Fitting a minibinder to a DUF1289 domain-containing protein

How does a small protein hold on to a surface where positive charges sit among bulky aromatic rings? That was the chemical problem posed by this site on a DUF1289 domain-containing protein from Verrucomicrobiaceae, where a helical stretch bearing arginines and tryptophans adjoined lysine-rich loops. Every structure and binding outcome here was computed, and none was measured in a laboratory.

The target sequence: MSASNTNWVCFVCRTSRREPKTSKCIPTCHDCGAECYHIGSKVEVPKREAVKEWRELQAECQRRLDAWREGRQLWRVQRQHFLEKEIARMEALPLNKNRTQKIRELQGELARLLEL

The starting binder, 69 residues long: QHEHYTNPVLFAIEIFAMMVEKQGVDKMSKKEQKEKMKMAYKSFHEDEELTDEDAEVLLEMFKEYKKQQ

Modelled complex:
Amino acid sequence: MSASNTNWVCFVCRTSRREPKTSKCIPTCHDCGAECYHIGSKVEVPKREAVKEWRELQAECQRRLDAWREGRQLWRVQRQHFLEKEIARMEALPLNKNRTQKIRELQGELARLLEL
Amino acid sequence: QHEHYTNPVLFAIEIFAMMVEKQGVDKMSKKEQKEKMKMAYKSFHEDEELTDEDAEVLLEMFKEYKKQQ
């Protein structure tokens, strides 16, 4: 089947669920009710009793989340600088309807970015 | 703040929004939008691929996200 599913796990119960990649709901563990963690479709889910493999999986998941958070912050800083420069560039151009509308759009994008 | 980074769909939508703020989504072809959404999805999991159909679903979710802004 070409429909894309991916794996979510509960580190407390060492269980897994498969969900569509397009699901925007975080699945919860049937056993304990905790929110599951997304590990991807390419990662093999260990057998429940393989505690050492589960511990390693959890550590890798945490490293990935930490790295993503740091990368997202860098991305935000770079985007902010770009938006500020582009707004300034557009403000230096002759007035016209397209310029005014584009500046409003860029300012809106900047405001949403700063809210994050 | 919610841990949006634990939900790949929400992450992809947020990253896509950031990626297109530079150019404006209305200036992008549908093909460009799908490619950017696929790239946004990969920012969390490099090995994960969306089909065109999945990317279209996420683009519809992005439209709803923008209405709520």

Each round edited the best design so far, the parent.

We begin with L10D+E14N+E48V. The binder's Leu10 grazed target Lys24, and its Glu14 formed a salt bridge with target Arg72. Its Glu48 paired with target Lys21, lay against Gly40 and hydrogen-bonded to Ser41. The variant looked like a worse binder than the parent in the prediction. No reliable pose emerged, and losing both bridging carboxylates was a plausible cause.

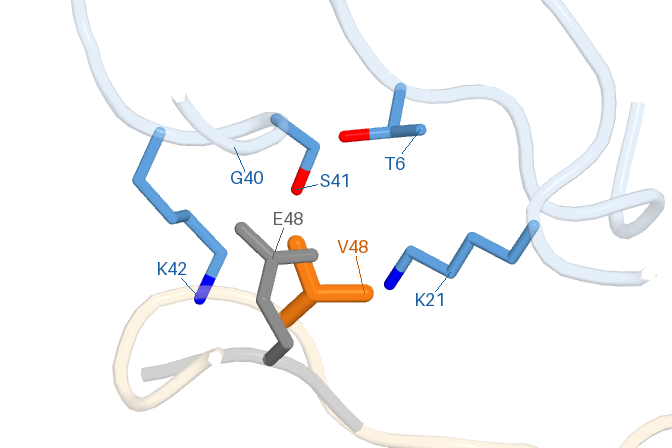
E48V overlaid on the parent's pose near target Lys21, Gly40 and Ser41, with the old side chain gray, the new one orange and target residues blue. Only one of the repeated predictions is pictured each time, with dashes for its possible hydrogen bonds; only those that persist from model to model count as bonds in the text.

Round two, N7M+E48K, changed Glu48 along with binder Asn7, which hydrogen-bonded to the backbone of target Lys24. The pair was predicted to make binding inferior. It could not be placed confidently; methionine lacked the amide, and lysine would have brought positive charge toward target Lys21.

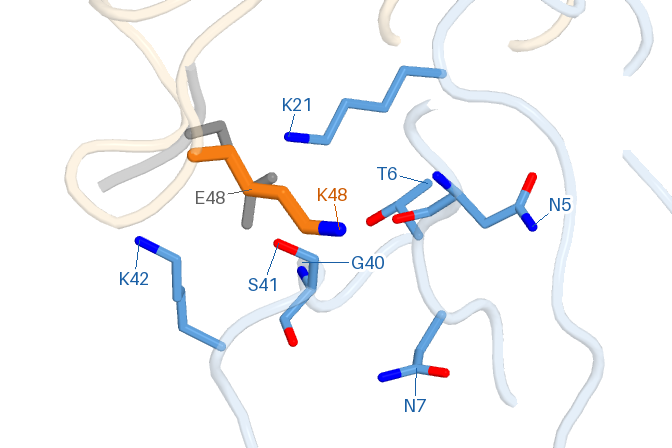
E48K overlaid on the parent's pose near target Lys21, Ser41 and Lys42.

In H4N+N7P, Asn7 changed together with binder His4, which had no steady contact. I'd call the predicted effect neutral. The pose shifted: Asn4 brushed target Lys24, Pro7 met target Ile26 and Trp68, and the binder's Thr6 reached target Trp8, Ser23 and Lys24. These contacts perhaps offset the lost hydrogen bond.

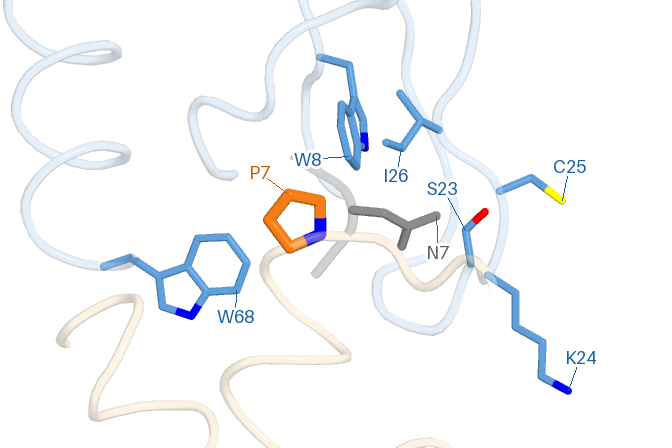
N7P with target Lys24, Ile26 and Trp68.

N7P+M18R paired that proline with an edit at binder Met18, which rested on target Trp75. Modelled binding was no different from the parent's. Arg18 stayed on the ring, while Pro7 found no steady partner. In a shifted pose, binder Thr6 made the same gains, apparently balancing lost contacts with target Gly40 and Ser4.

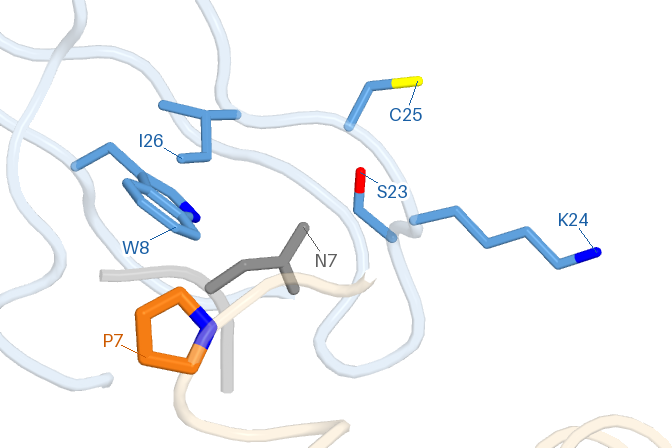
N7P near target Trp8, Lys24 and Ile26.

Round five was K22R+E48F+D54L. Binder Lys22 skimmed target Phe82, Glu48 held the target's Lys21 and Ser41, and binder Asp54 hydrogen-bonded to target Ser4 while touching Thr22. This variant was computed to bind worse, and it gave no dependable pose. Greasy side chains presumably could not replace the carboxylates' hydrogen bonds.

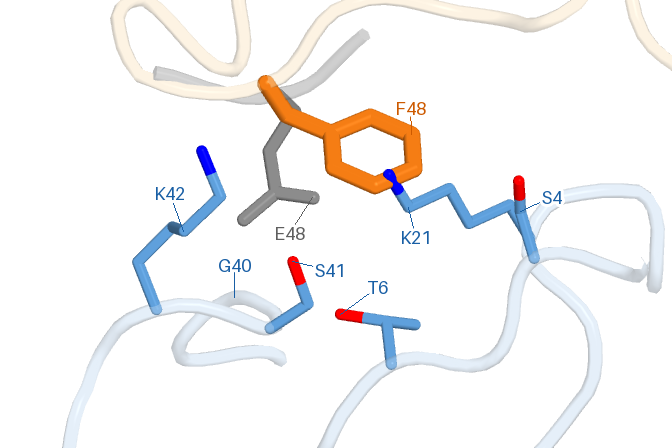
E48F overlaid on the parent's pose near target Lys21, Gly40 and Ser41.

Next came T6P+E21R+E49D. Binder Thr6 lightly touched target Ile26 and Leu65, binder Glu21 had no steady partner, and the backbone of binder Glu49 hydrogen-bonded to target Lys21. The variant looked like a better binder in the model and became the parent. Pro6 packed against target Trp68. Arg21 bridged to target Glu109, despite nearby Arg79 and Lys102, and Asp49 kept the backbone bond while pairing with target Lys42. Any of these might have helped.

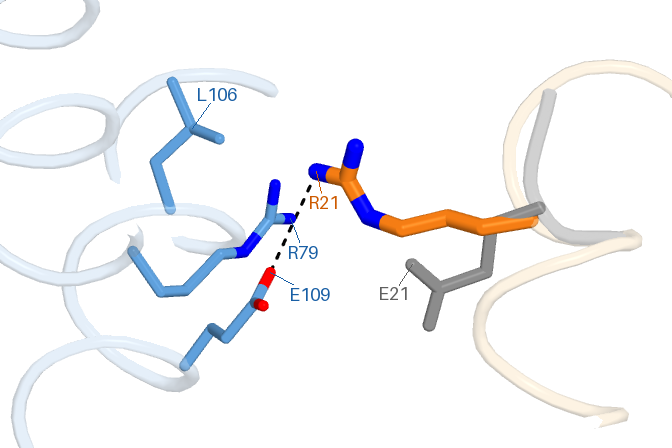
E21R with target Arg79 and Glu109, the old binder overlaid on the new pose.

N7P+F11H then replaced binder Asn7, still bonded to target Lys24, and binder Phe11, which lay on target Trp68. Predicted binding was far superior, and both edits were carried forward. Pro7 nestled against target Ile26, Leu65 and Trp68, while His11 both packed on Trp68 and hydrogen-bonded to it. The pose shifted, bringing binder Pro6 onto target Trp8 and Ser23, and moving binder Tyr5 from target Tyr37 and His38 to Lys24. Because N7P had appeared in neutral variants, it may have needed His11 or the neighboring Pro6.

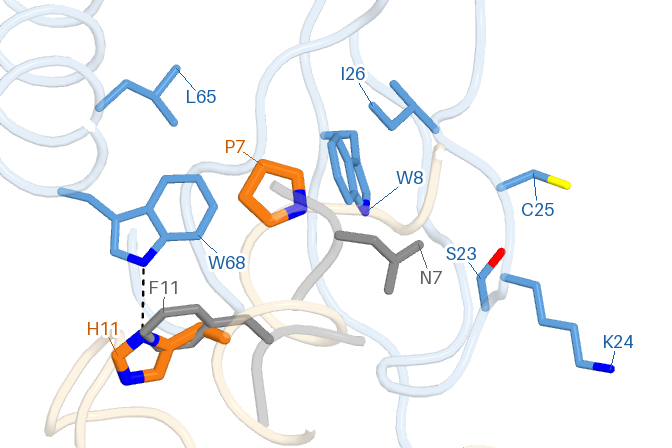
N7P+F11H with target Trp8, Ile26, Leu65 and Trp68.

In V9L+D47E, binder Val9 had rested on target Thr22, and binder Asp47 had touched target Lys42 and bonded to it through the backbone. I'd call this a heavy loser for predicted binding. No trustworthy pose remained. Each edit added only one carbon, suggesting that at least one position had little room.

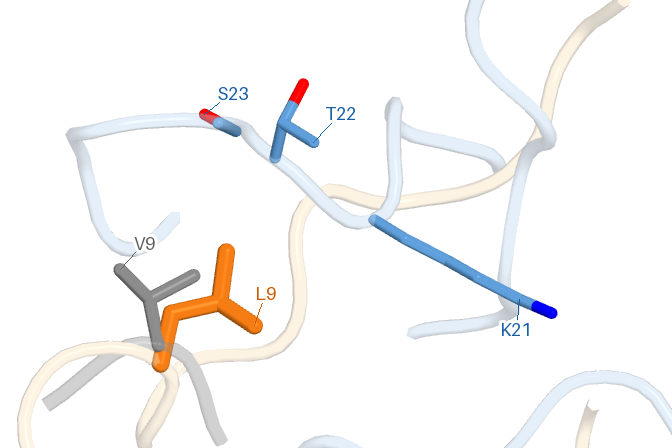
V9L overlaid on the parent's pose near target Lys21, Thr22 and Ser23.

Round nine, L50Q+V57E, changed binder Leu50, which packed against target Lys21, and binder Val57, against target Met1 and Thr22. The result was expected to be a weaker binder. Gln50 hardly reached Lys21, and Glu57 left Met1 while hydrogen-bonding to Thr22. New polar contacts apparently did not repay the lost hydrophobic packing.

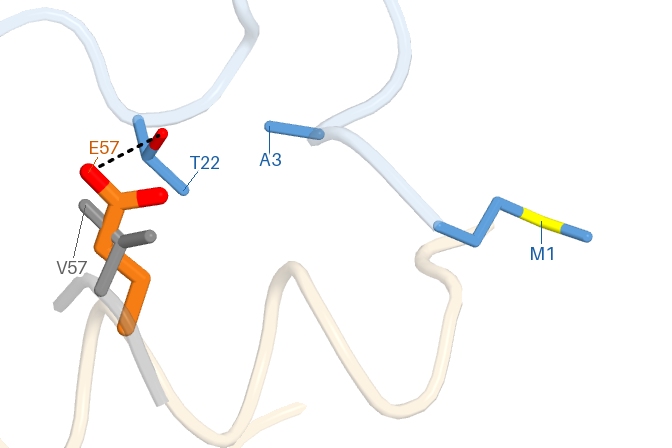
V57E with target Met1, Ala3 and Thr22.

M18R+K66A revisited binder Met18 on target Trp75, alongside binder Lys66, which had no lasting contact. The variant was a far worse binder by computation. Arg18 still lay on Trp75 and Ala66 stayed clear of the target, so the contacts did not explain the drop, especially as M18R had appeared in a neutral variant earlier.

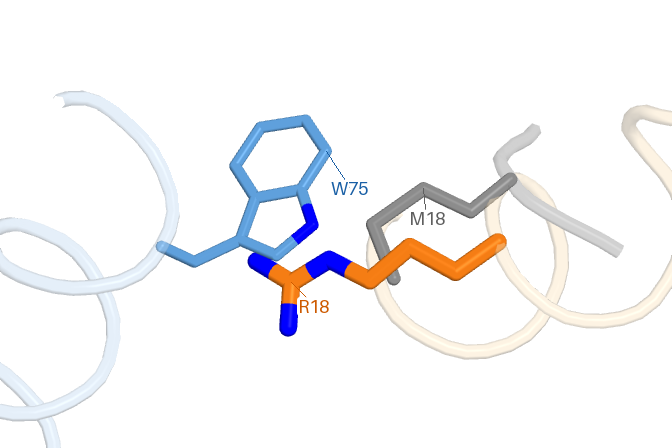
M18R with target Trp75.

E14K+L58R altered binder Glu14, the partner of target Arg72, and binder Leu58, which leaned on target Thr22. It looked like a much worse binder in the prediction, with no settled pose. Lysine probably turned attraction into repulsion, while arginine put a charge where a hydrophobe had fitted.

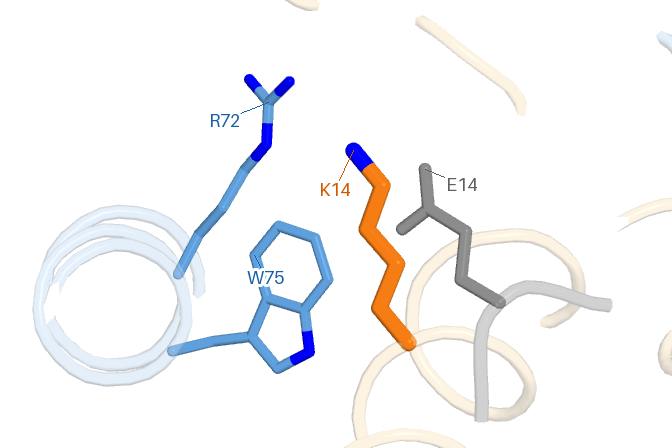
E14K with target Arg72 and Trp75.

Round twelve was H4N+F44Y+T51N. Binder His4 brushed target Lys24 and Ile26, binder Phe44 packed against target Trp68, and binder Thr51 grazed target Ser4. Predicted binding was on par with the parent. Each replacement kept its predecessor's contacts, and tyrosine presumably served because it retained the ring.

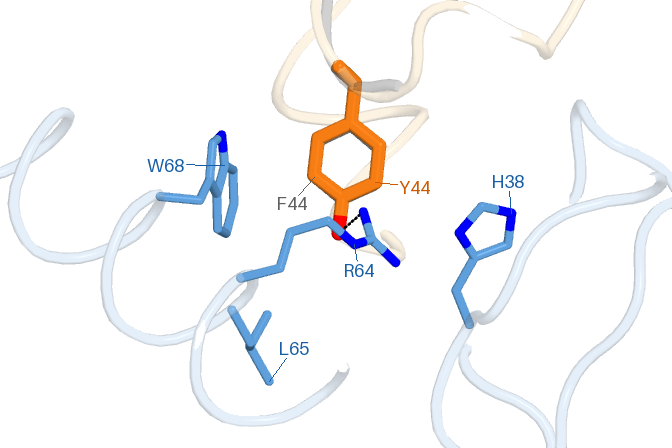
F44Y with target His38, Arg64 and Trp68.

H4N+E48D+D49E combined the same peripheral edit with a swap of binder acids: Glu48, at target Lys21, Gly40 and Ser41, and Asp49, backbone-bonded to Lys21. I'd call it neutral in the model. Asn4 and Glu49 behaved like their predecessors. Asp48 lost the salt bridge but hydrogen-bonded to target Thr6, His38 and Ser41, suggesting that a carboxylate of either length could suit this polar pocket.

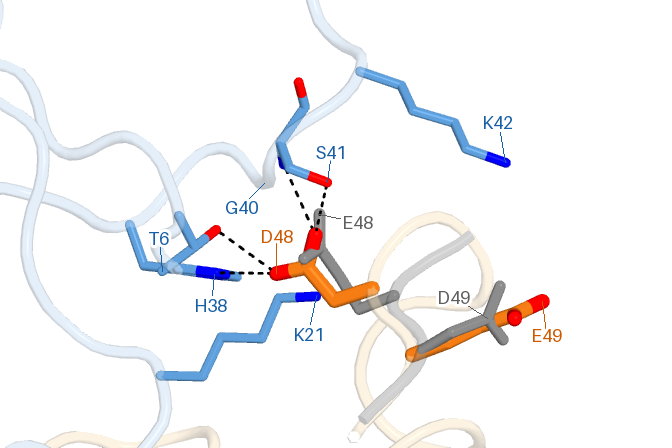
E48D+D49E with target Thr6, Lys21, His38 and Ser41.

F44Y+D54L changed binder Phe44, on target Trp68, and binder Asp54, which touched target Thr22 and bonded to both the backbone and side chain of Ser4. The variant was predicted to be a far weaker binder and could not be posed reliably. Since Tyr44 had been tolerated, suspicion fell on Leu54, whose side chain could not hydrogen-bond.

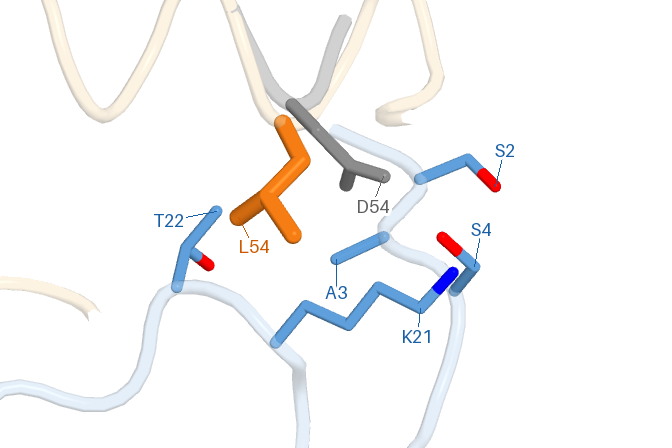
D54L overlaid on the parent's pose near target Ser4 and Thr22.

In E14R+M61L, the binder's Glu14 had paired with target Arg72, and its Met61 had lain along target Lys24. Computed binding was much worse. Leu61 kept its contact, but Arg14 faced Arg72, and binder Glu48 lost its packing on target Ser41. Charge repulsion seemed the likeliest explanation.

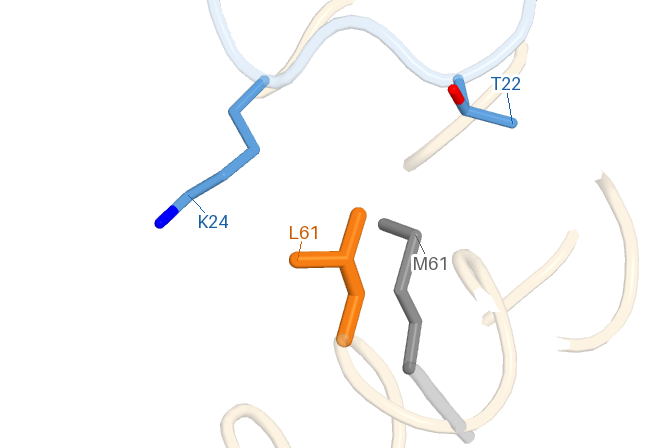
M61L with target Thr22 and Lys24.

L10Y+E48R replaced binder Leu10, now skimming target Trp68 and Arg72, and binder Glu48, at target Lys21 and Ser41. The variant looked like a far poorer binder in the model, and no convincing pose was found. Tyrosine may have been too bulky, and arginine again removed the carboxylate from that pocket.

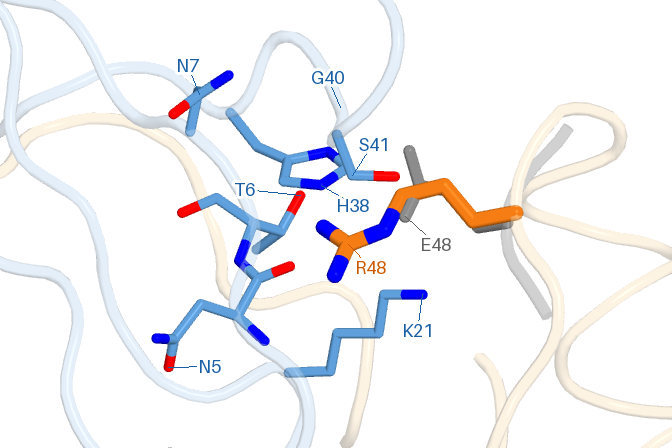
E48R overlaid on the parent's pose near target Lys21, His38 and Ser41.

K36Y+H45D changed binder Lys36, which had no steady contact, and binder His45, by now only grazing target Arg64. Predicted binding was superior, and this became the parent. Tyr36 made no lasting contact, whereas Asp45 formed a salt bridge with Arg64. Binder Glu3 also paired with target Arg76, and binder Glu48 bonded to target Thr6. Asp45 was the more plausible contributor, though it was never tested alone.

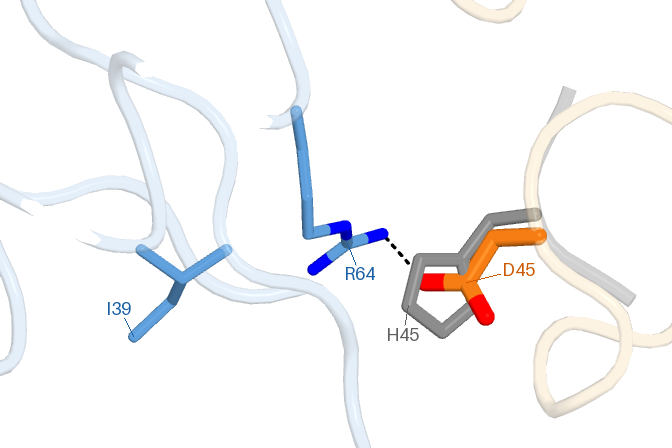
H45D with target Ile39 and Arg64.

E14K+L58A returned to binder Glu14, at target Arg72, and binder Leu58, on target Thr22. I'd call it a clear loser, by a large predicted margin. Lys14 sat beside Arg72, Ala58 scarcely reached Thr22, and binder Glu3 lost its bridges to target Arg72 and Arg76. Repulsion and poorer packing probably both contributed.

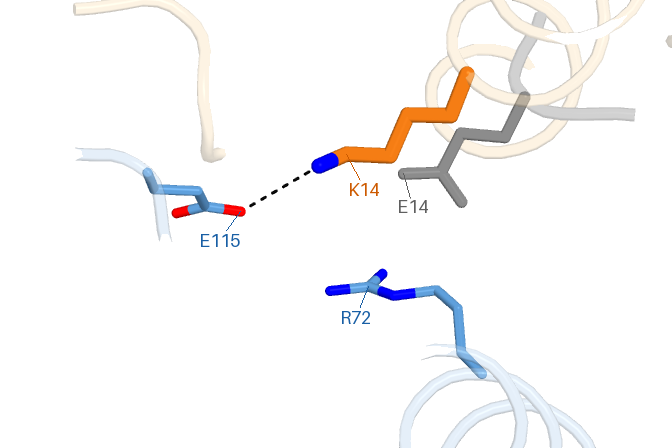
E14K with target Arg72 and Glu115.

The best design overall therefore carried T6P+N7P+F11H+E21R+K36Y+H45D+E49D. It was predicted to bind far better than the starting design, with a confidently modelled interface.

Its sequence: QHEHYPPPVLHAIEIFAMMVRKQGVDKMSKKEQKEYMKMAYKSFDEDEDLTDEDAEVLLEMFKEYKKQQ

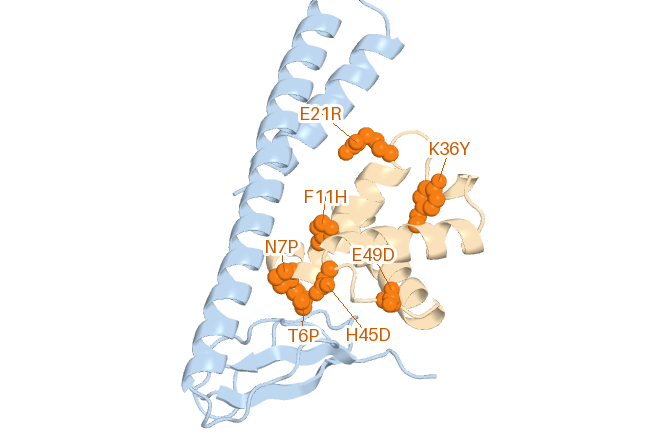
The whole final complex, with the target pale blue, the binder pale orange and side chains that differ from the start as orange spheres.

So what did this target want? The predictions favored acids facing its arginines: binder Glu14 and Glu3 at Arg72, Glu3 also at Arg76, and Asp45 at Arg64. They favored a carboxylate at binder position 48, beside target Ser41, and aspartate at 54, beside target Ser4. Around target Trp8, Ile26 and Trp68, the preferred combination was binder Pro6, Pro7 and His11, with an aromatic ring at 44. Hydrophobic binder residues covered the rest, with Val9, Val57 and Leu58 on target Thr22, Leu50 on Lys21 and Met18 on Trp75. Binder Arg21 was less certain, since its bridge to target Glu109 was absent from the final model.

The predictions argued against positive charge at binder positions 14 and 48, hydrophobes at 48 and 54, lengthening 9 and 47 together, and making the hydrophobic patch at 50, 57 and 58 polar or smaller. Because edits always came in groups, each of these preferences remained an inference.